The target is a transcriptional regulator from the Patescibacteria group, or possibly one domain of it.

Target sequence: MTTLVRPSKSCILLKRLGRNIRRVRKQKTLSQYKLADLFHINRSYLAEVEKGKENPTVKFLYKIAKVMRVKVEELTENM

Starting nanobody, numbered sequentially along the chain: EVQLVESGGGLVQPGGSLRLSCTASGMISKAFIMGWYRQAPGNQRELAATISTINAINYADSVKGRFTISRDKNTVYLQMNSLKPEDTAVYYCHLEEVSLYRPDINYWGQGTQVTVSS

Backbone model:
Amino acid sequence: MTTLVRPSKSCILLKRLGRNIRRVRKQKTLSQYKLADLFHINRSYLAEVEKGKENPTVKFLYKIAKVMRVKVEELTENM
Amino acid sequence: EVQLVESGGGLVQPGGSLRLSCTASGMISKAFIMGWYRQAPGNQRELAATISTINAINYADSVKGRFTISRDKNTVYLQMNSLKPEDTAVYYCHLEEVSLYRPDINYWGQGTQVTVSS
Repeated sequence: MTTLVRPSKSCILLKRLGRNIRRVRKQKTLSQYKLADLFHINRSYLAEVEKGKENPTVKFLYKIAKVMRVKVEELTENM
Repeated sequence: EVQLVESGGGLVQPGGSLRLSCTASGMISKAFIMGWYRQAPGNQRELAATISTINAINYADSVKGRFTISRDKNTVYLQMNSLKPEDTAVYYCHLEEVSLYRPDINYWGQGTQVTVSS
């Protein structure tokens, strides 16, 4: 599984990524539960990604951006 | 297998309105994007309007303010107002299934002719 940020990189980048994901999800009025259910992923995993404690894959970012109808760049903004 | 059933095309005068509908049947993933692409003779098929399972909407710039897409479960509607001759095209219903565990799958309808002419 390929990730945008290697595990040895700063957790600051993962925290920024997680905040961006949460911001965009909330702009779309989409609950963590609903986003997780759409993609059959664990809700606790999504919560950890949004907190910057998990390193999501590039595939995950592109797929959620596609369904939210945003560019993946909006999820990676200011990283 | 997903099947798309389209309806609502036809001939209309400039300034007129049409409403397209498309229903997806079969087993469909919870995450999908559905809507219409259009293709005029000699042109590439281009996005007109799409809506996702979270009701996130995209319009082509050329139809903003004139077309309205909406969704009720697996049925989408395209209200086309203030139609212009340049809207003349075959409109194809499109559904894209999105999944983390397999490649995205695209389905296309047979197409519905929309003609805007005096």

Every structure and binding outcome here comes from computation, not experiment.

The first variant is Val98Trp, in the binder's CDR3, where the valine sits against Phe39, Lys63, Lys66 and Val67 of the target. It scores far below the starting design in the prediction, so the start remains the incumbent, the best design so far. The complex cannot be modelled reliably, and the likely reason is that an indole is too large for the space the valine fills.

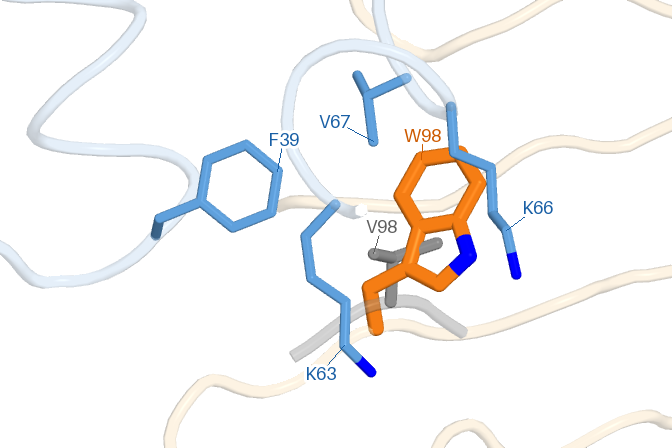
Val98Trp overlaid on the earlier pose, with the old side chain gray, the new one orange, and target Phe39, Lys63, Lys66 and Val67 blue. These views use one predicted model apiece and draw its polar contacts as dashes; the text goes by what most predictions agree on, which may be fewer bonds.

Ile54Ala/Ala56Asn changes CDR2, where Ile54 lies against target Lys28, Leu30, Val67 and Met68, and Ala56 against Met68 and Arg69. The pair is computed to be strongly unfavorable, and its placement on the target is uncertain. Stripping the isoleucine from a largely hydrophobic patch is a plausible cause, though the asparagine may contribute.

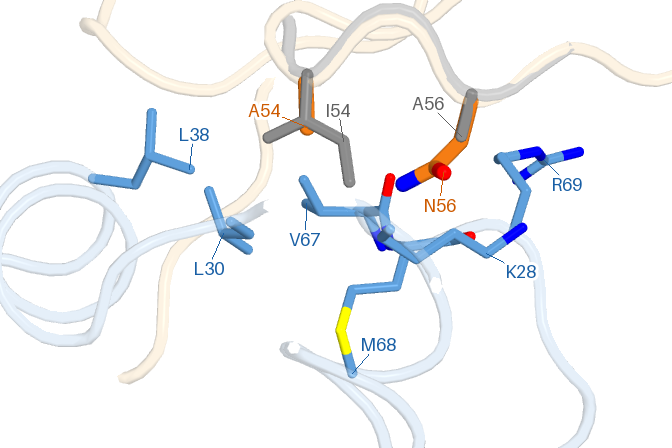
Ile54Ala/Ala56Asn on the earlier pose, with target Lys28, Leu30, Leu38, Val67, Met68 and Arg69.

In Leu100Val/Pro103Asp, both in CDR3, the original leucine contacts the target's Phe39, Phe60 and Lys63 and hydrogen-bonds through its backbone to Lys59, while the proline only grazes Lys63. Computed binding goes down sharply, and no dependable pose emerges. Valine may be too short to reach the phenylalanines, or the loop may need the proline's rigidity; the two effects cannot be separated.

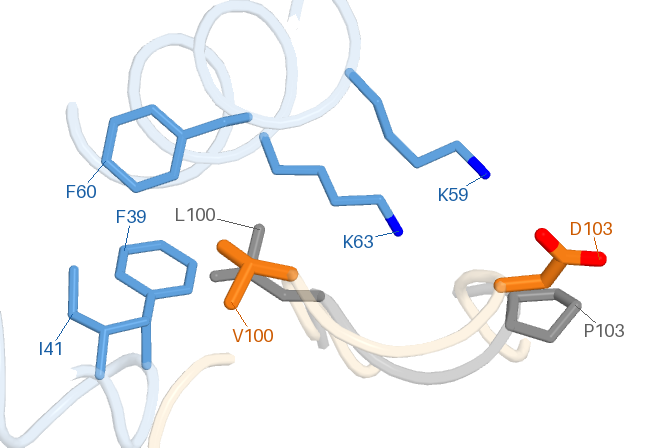
Leu100Val/Pro103Asp beside target Phe39, Ile41, Lys59, Phe60 and Lys63.

Asp104Trp replaces a CDR3 aspartate that rests against target Lys63 and forms salt bridges with it and with Lys66. This variant is a much poorer predicted binder, with no trustworthy model of the complex. Tryptophan is bulky and uncharged, so it presumably leaves the lysines short of a counter-charge.

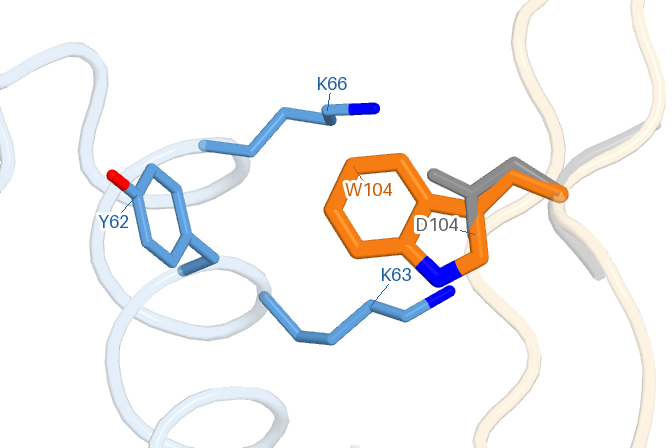
Asp104Trp superposed on the earlier pose, near target Tyr62, Lys63 and Lys66.

Ala56Glu puts an acid in CDR2, where the alanine touches the target's Met68 and Arg69. The prediction comes out about level, and the incumbent stays. Glu56 keeps contact with Arg69 and gains a salt bridge to target Lys28, but the Met68 contact goes, and binder Ser52 no longer nestles against Val67. The gain and the losses appear to cancel.

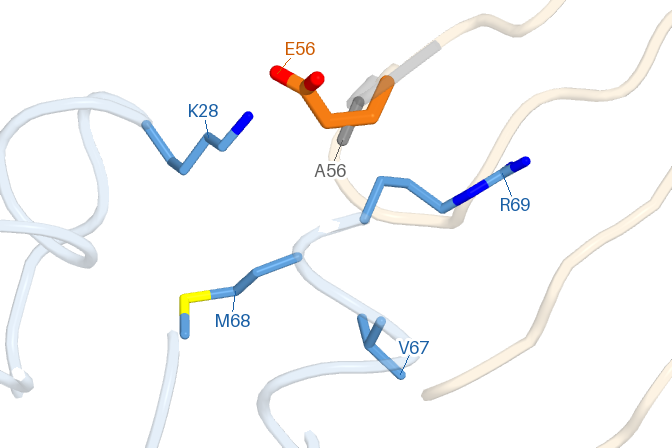
Ala56Glu with target Lys28, Val67, Met68 and Arg69.

Asp104Glu lengthens the acid that pairs with target Lys63 and Lys66 by one methylene. It comes out behind in the prediction, and the binder's position becomes uncertain. The setback is smaller than with tryptophan, which suggests that the charge helps but that the aspartate's shorter reach matters too.

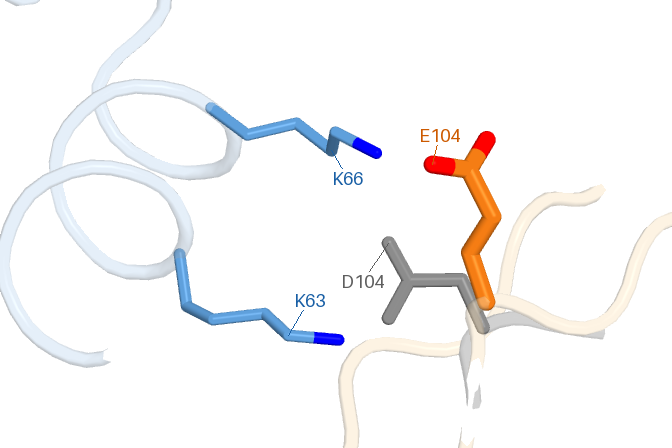
Asp104Glu laid onto the earlier pose, next to target Lys63 and Lys66.

Arg102His alters a CDR3 residue that only brushes the target's Lys63. The variant is a better predicted binder and becomes the incumbent. His102 makes a backbone hydrogen bond to Lys63, while binder Asp104 loses its close packing with that lysine but keeps its salt bridges. Since the new bond comes from the main chain, the loop probably settles a little differently. Removing a positive charge near a lysine-rich surface may also help.

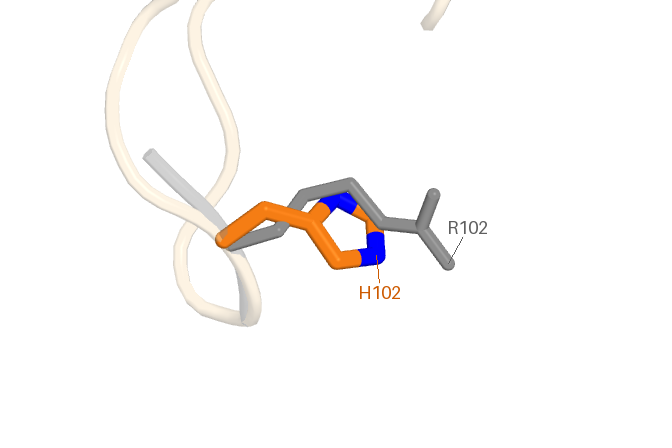
Arg102His, with no target residue close enough to be drawn.

On this background, Ile54Thr/Asp104Thr replaces both the isoleucine that contacts target Lys28, Leu30, Val67 and Met68 and the aspartate that bridges to Lys63 and Lys66. It falls far behind the incumbent in the prediction, and the model cannot place it with confidence. Threonine offers less hydrophobic surface at one site and no charge at the other, and either loss could be responsible.

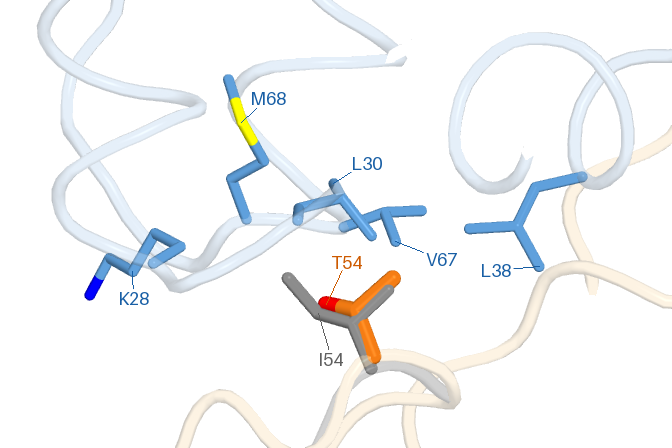
Ile54Thr on the earlier pose, among target Lys28, Leu30, Leu38, Val67 and Met68.

Lys30Tyr/Ile33Trp brings aromatics into CDR1. The binder's Lys30 lies along target Asp37, Leu38 and His40, with a salt bridge to Asp37, and its Ile33 touches Lys66 and Arg69. Computed binding goes down steeply, leaving the complex poorly defined. The tyrosine cannot keep the salt bridge and the tryptophan may crowd its neighbors, but neither is tested alone.

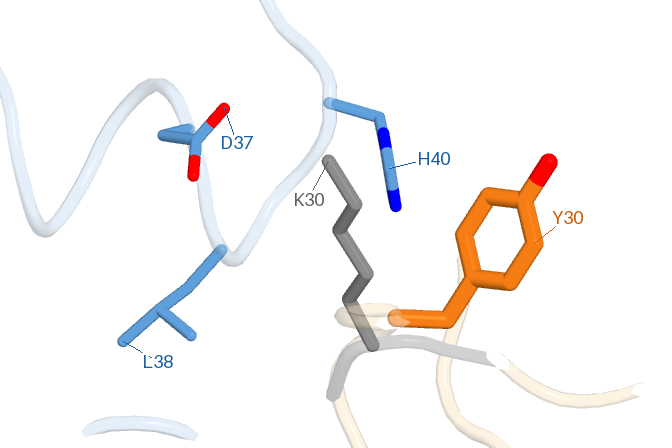
Lys30Tyr facing target Asp37, Leu38 and His40.

Ile33Tyr/Asn58Asp changes that same isoleucine, next to target Lys66 and Arg69, along with a CDR2 asparagine at the fringe of Arg69. The variant scores below the incumbent in the prediction. Tyr33 keeps the isoleucine's contacts and adds a hydrogen bond to the Lys66 backbone, and Asp58 forms a salt bridge with Arg69. However, binder Ser52 loses its hydrogen bond to the Val67 backbone and its contact with Arg69. The new interactions seem to cost an existing one that is worth more.

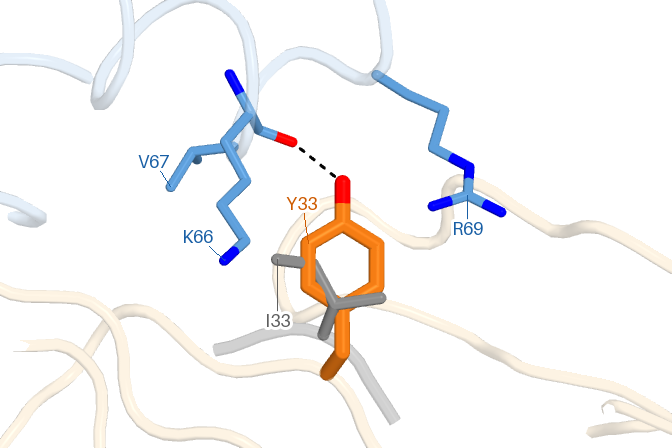
Ile33Tyr with target Lys66, Val67 and Arg69.

Ser99His enlarges a CDR3 residue whose backbone hydrogen-bonds to the target's Lys63. The mutation is computed to be highly unfavorable, and the resulting pose is unreliable. Histidine could make the same main-chain bond in principle, so the contacts do not explain this; the ring may disturb the shape of the loop.

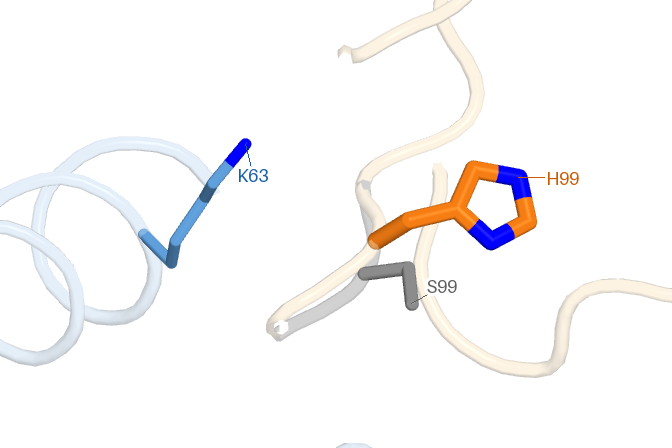
Ser99His near target Lys63.

Ala31Ile adds hydrophobic bulk in CDR1, where the alanine's methyl group meets target Phe39. The result is a far poorer predicted binder, without a well-defined complex. Isoleucine suits a phenyl ring chemically, so the trouble is more likely a lack of room.

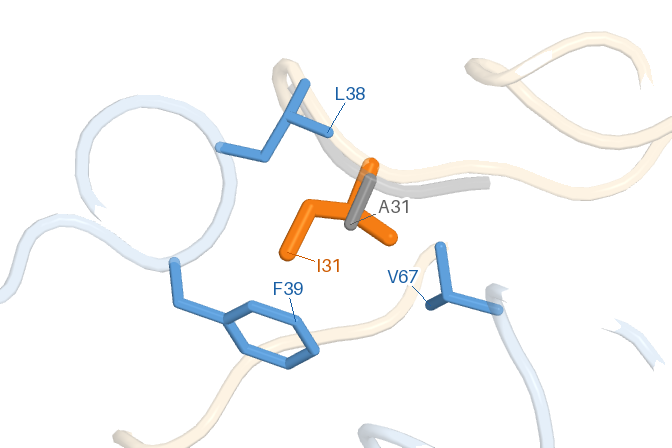
Ala31Ile beside target Leu38, Phe39 and Val67.

Thr53Asn changes a CDR2 threonine in glancing contact with the target's Leu38 and Val67. In the prediction it comes out well behind, by a large margin and with no credible docked arrangement. Asparagine gives up the β-branch and methyl group and brings a polar amide to nonpolar neighbors, which may be why so light a contact proves so sensitive.

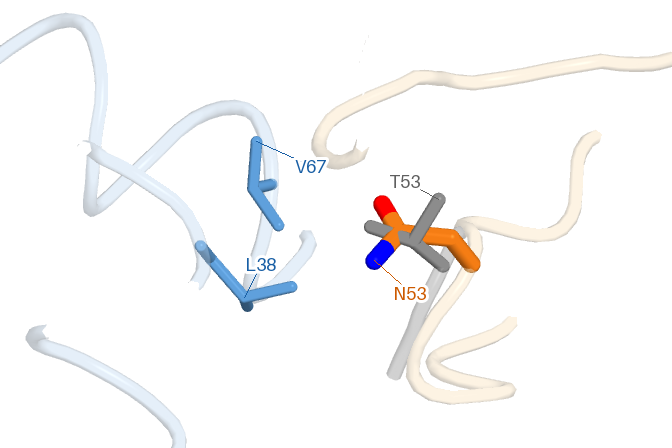
Thr53Asn next to target Leu38 and Val67.

Leu100Gln/Tyr101Gly alters adjacent CDR3 residues. The leucine sits against target Phe39, Phe60 and Lys63, and the tyrosine lies against His40 and hydrogen-bonds to its backbone. The variant scores far below the incumbent in the prediction, and its binding mode is unresolved. Glutamine makes a hydrophobic contact polar, while glycine removes the ring and loosens the loop, so both could be costly.

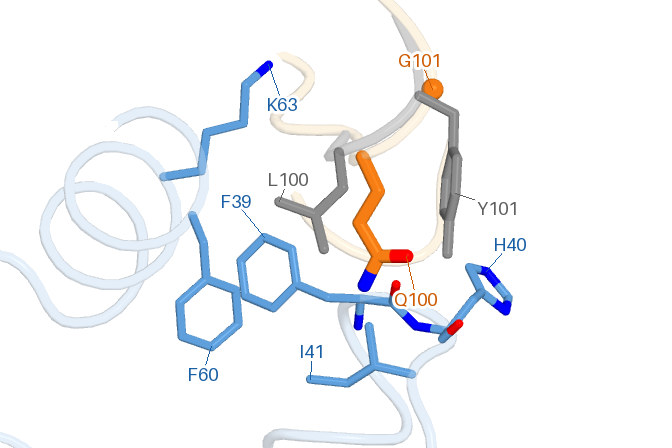
Leu100Gln/Tyr101Gly overlaid on the earlier pose, with target Phe39, His40, Ile41, Phe60 and Lys63.

Ser52Thr adds a methyl group to the CDR2 serine that hydrogen-bonds to the backbone of target Val67 and touches Val67 and Arg69. Computed binding goes up, and this variant takes over as the incumbent, carrying His102 with it. Thr52 preserves the hydrogen bond and the Val67 contact, and the binder's Thr53 now settles against target Leu38, although both Thr52 and Ile33 lose touch with Arg69. The branched side chain probably steadies the loop while keeping the useful hydroxyl.

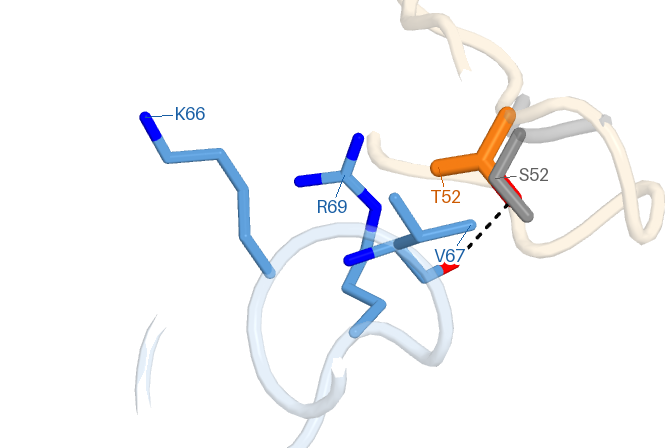
Ser52Thr with target Lys66, Val67 and Arg69.

Val98Ile extends the CDR3 valine, which in the incumbent contacts target Lys63 and Val67. Predicted binding is essentially unchanged, and the valine is retained. Ile98 keeps those contacts and also reaches Lys66, to no evident benefit. Taken with the tryptophan result, this suggests room for an extra carbon but not for a large ring.

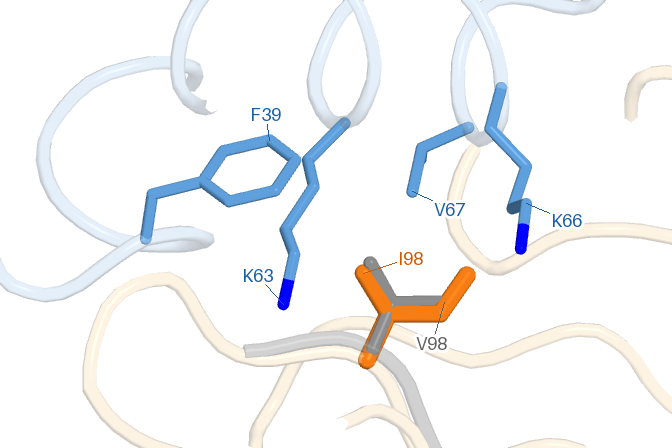
Val98Ile among target Phe39, Lys63, Lys66 and Val67.

Leu100Gln, now on its own, replaces the leucine that rests on the target's Phe39, Phe60 and Lys63. It is computed to be very unfavorable, and the model finds no convincing pose. This mutation is therefore enough for a large predicted loss even with Tyr101 intact. Glutamine is close to leucine in size, so the aromatic patch most likely needs a nonpolar partner.

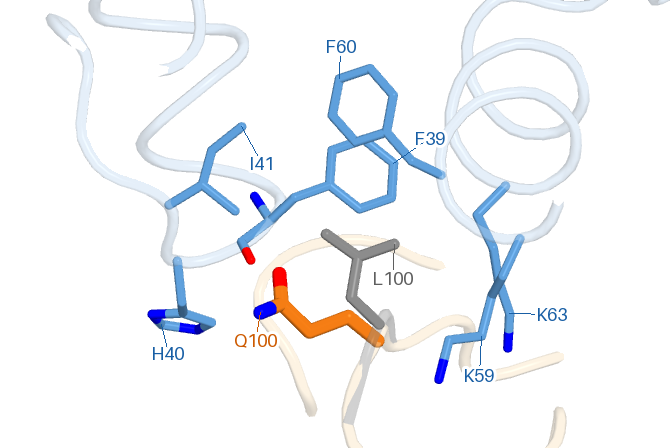
Leu100Gln laid onto the earlier pose, with target Phe39, His40, Ile41, Lys59, Phe60 and Lys63.

Thr53Val/Ile57Ala changes CDR2 at the threonine now touching target Leu38 and at an isoleucine that only skims Arg69. The pair comes out ahead in the prediction and becomes the incumbent. Val53 stays against Leu38 and Ala57 remains marginal to Arg69, so the contacts alone do not explain the gain. Swapping a hydroxyl for a methyl beside a leucine is chemically sensible and fits the asparagine result, but the credit cannot be divided between the mutations.

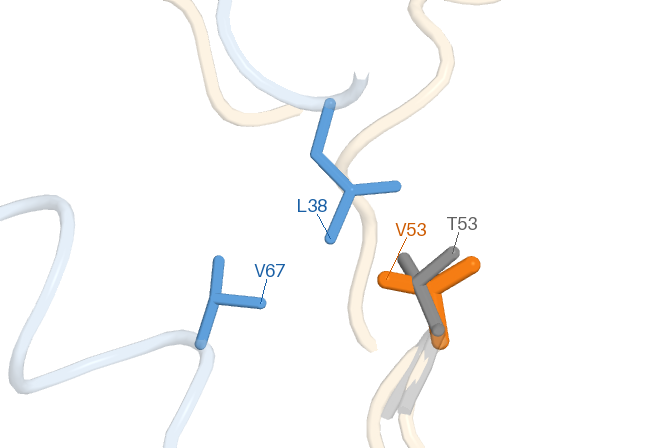
Thr53Val beside target Leu38 and Val67.

The best design overall carries Ser52Thr/Thr53Val/Ile57Ala/Arg102His. It is a far better predicted binder than the start, and its interface is modelled with confidence. In that model, target Arg69 accepts the company of binder Thr52, Ala56 and Asn58 and hydrogen-bonds to Thr50.

Final sequence: EVQLVESGGGLVQPGGSLRLSCTASGMISKAFIMGWYRQAPGNQRELAATITVINAANYADSVKGRFTISRDKNTVYLQMNSLKPEDTAVYYCHLEEVSLYHPDINYWGQGTQVTVSS

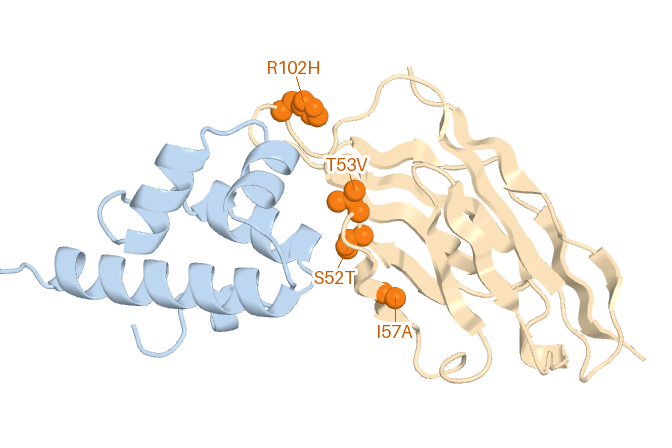
The final complex, with the target pale blue, the binder pale orange and the side chains that differ from the start as orange spheres.

The predictions favor a binder that covers this target's hydrophobic patches with aliphatic side chains of closely matched size. Leu100 against the helical Phe39 and Phe60 has the clearest support. Ile54 against target Leu30, Val67 and Met68 also looks important, although it is only ever changed alongside another residue. The modelled fit calls for a small residue at binder position 31 by Phe39, valine or isoleucine at 98 by Val67, and a compact β-branched residue at 53 by Leu38.

Around these contacts, the predictions favor complementary charges and bonds to the main chain. Target Lys63 and Lys66 are met by Asp104, with Glu96 also pairing with Lys66, and target Asp37 is met by Lys30. Threonine at binder position 52 and Tyr101 hydrogen-bond to the backbones of Val67 and His40, while the backbones of the small Ser99 and of His102 engage Lys63.

What the predictions disfavor is extra bulk at binder positions 31 and 99, a large ring at 98, polar amides at 53 and 100, and the replacements tried for Asp104, even glutamate. New salt bridges to target Lys28 or Arg69 bring no computed gain in variants that also disturb the hold of binder residue 52 on Val67. The predicted improvements come from modest changes that leave the central contacts in place.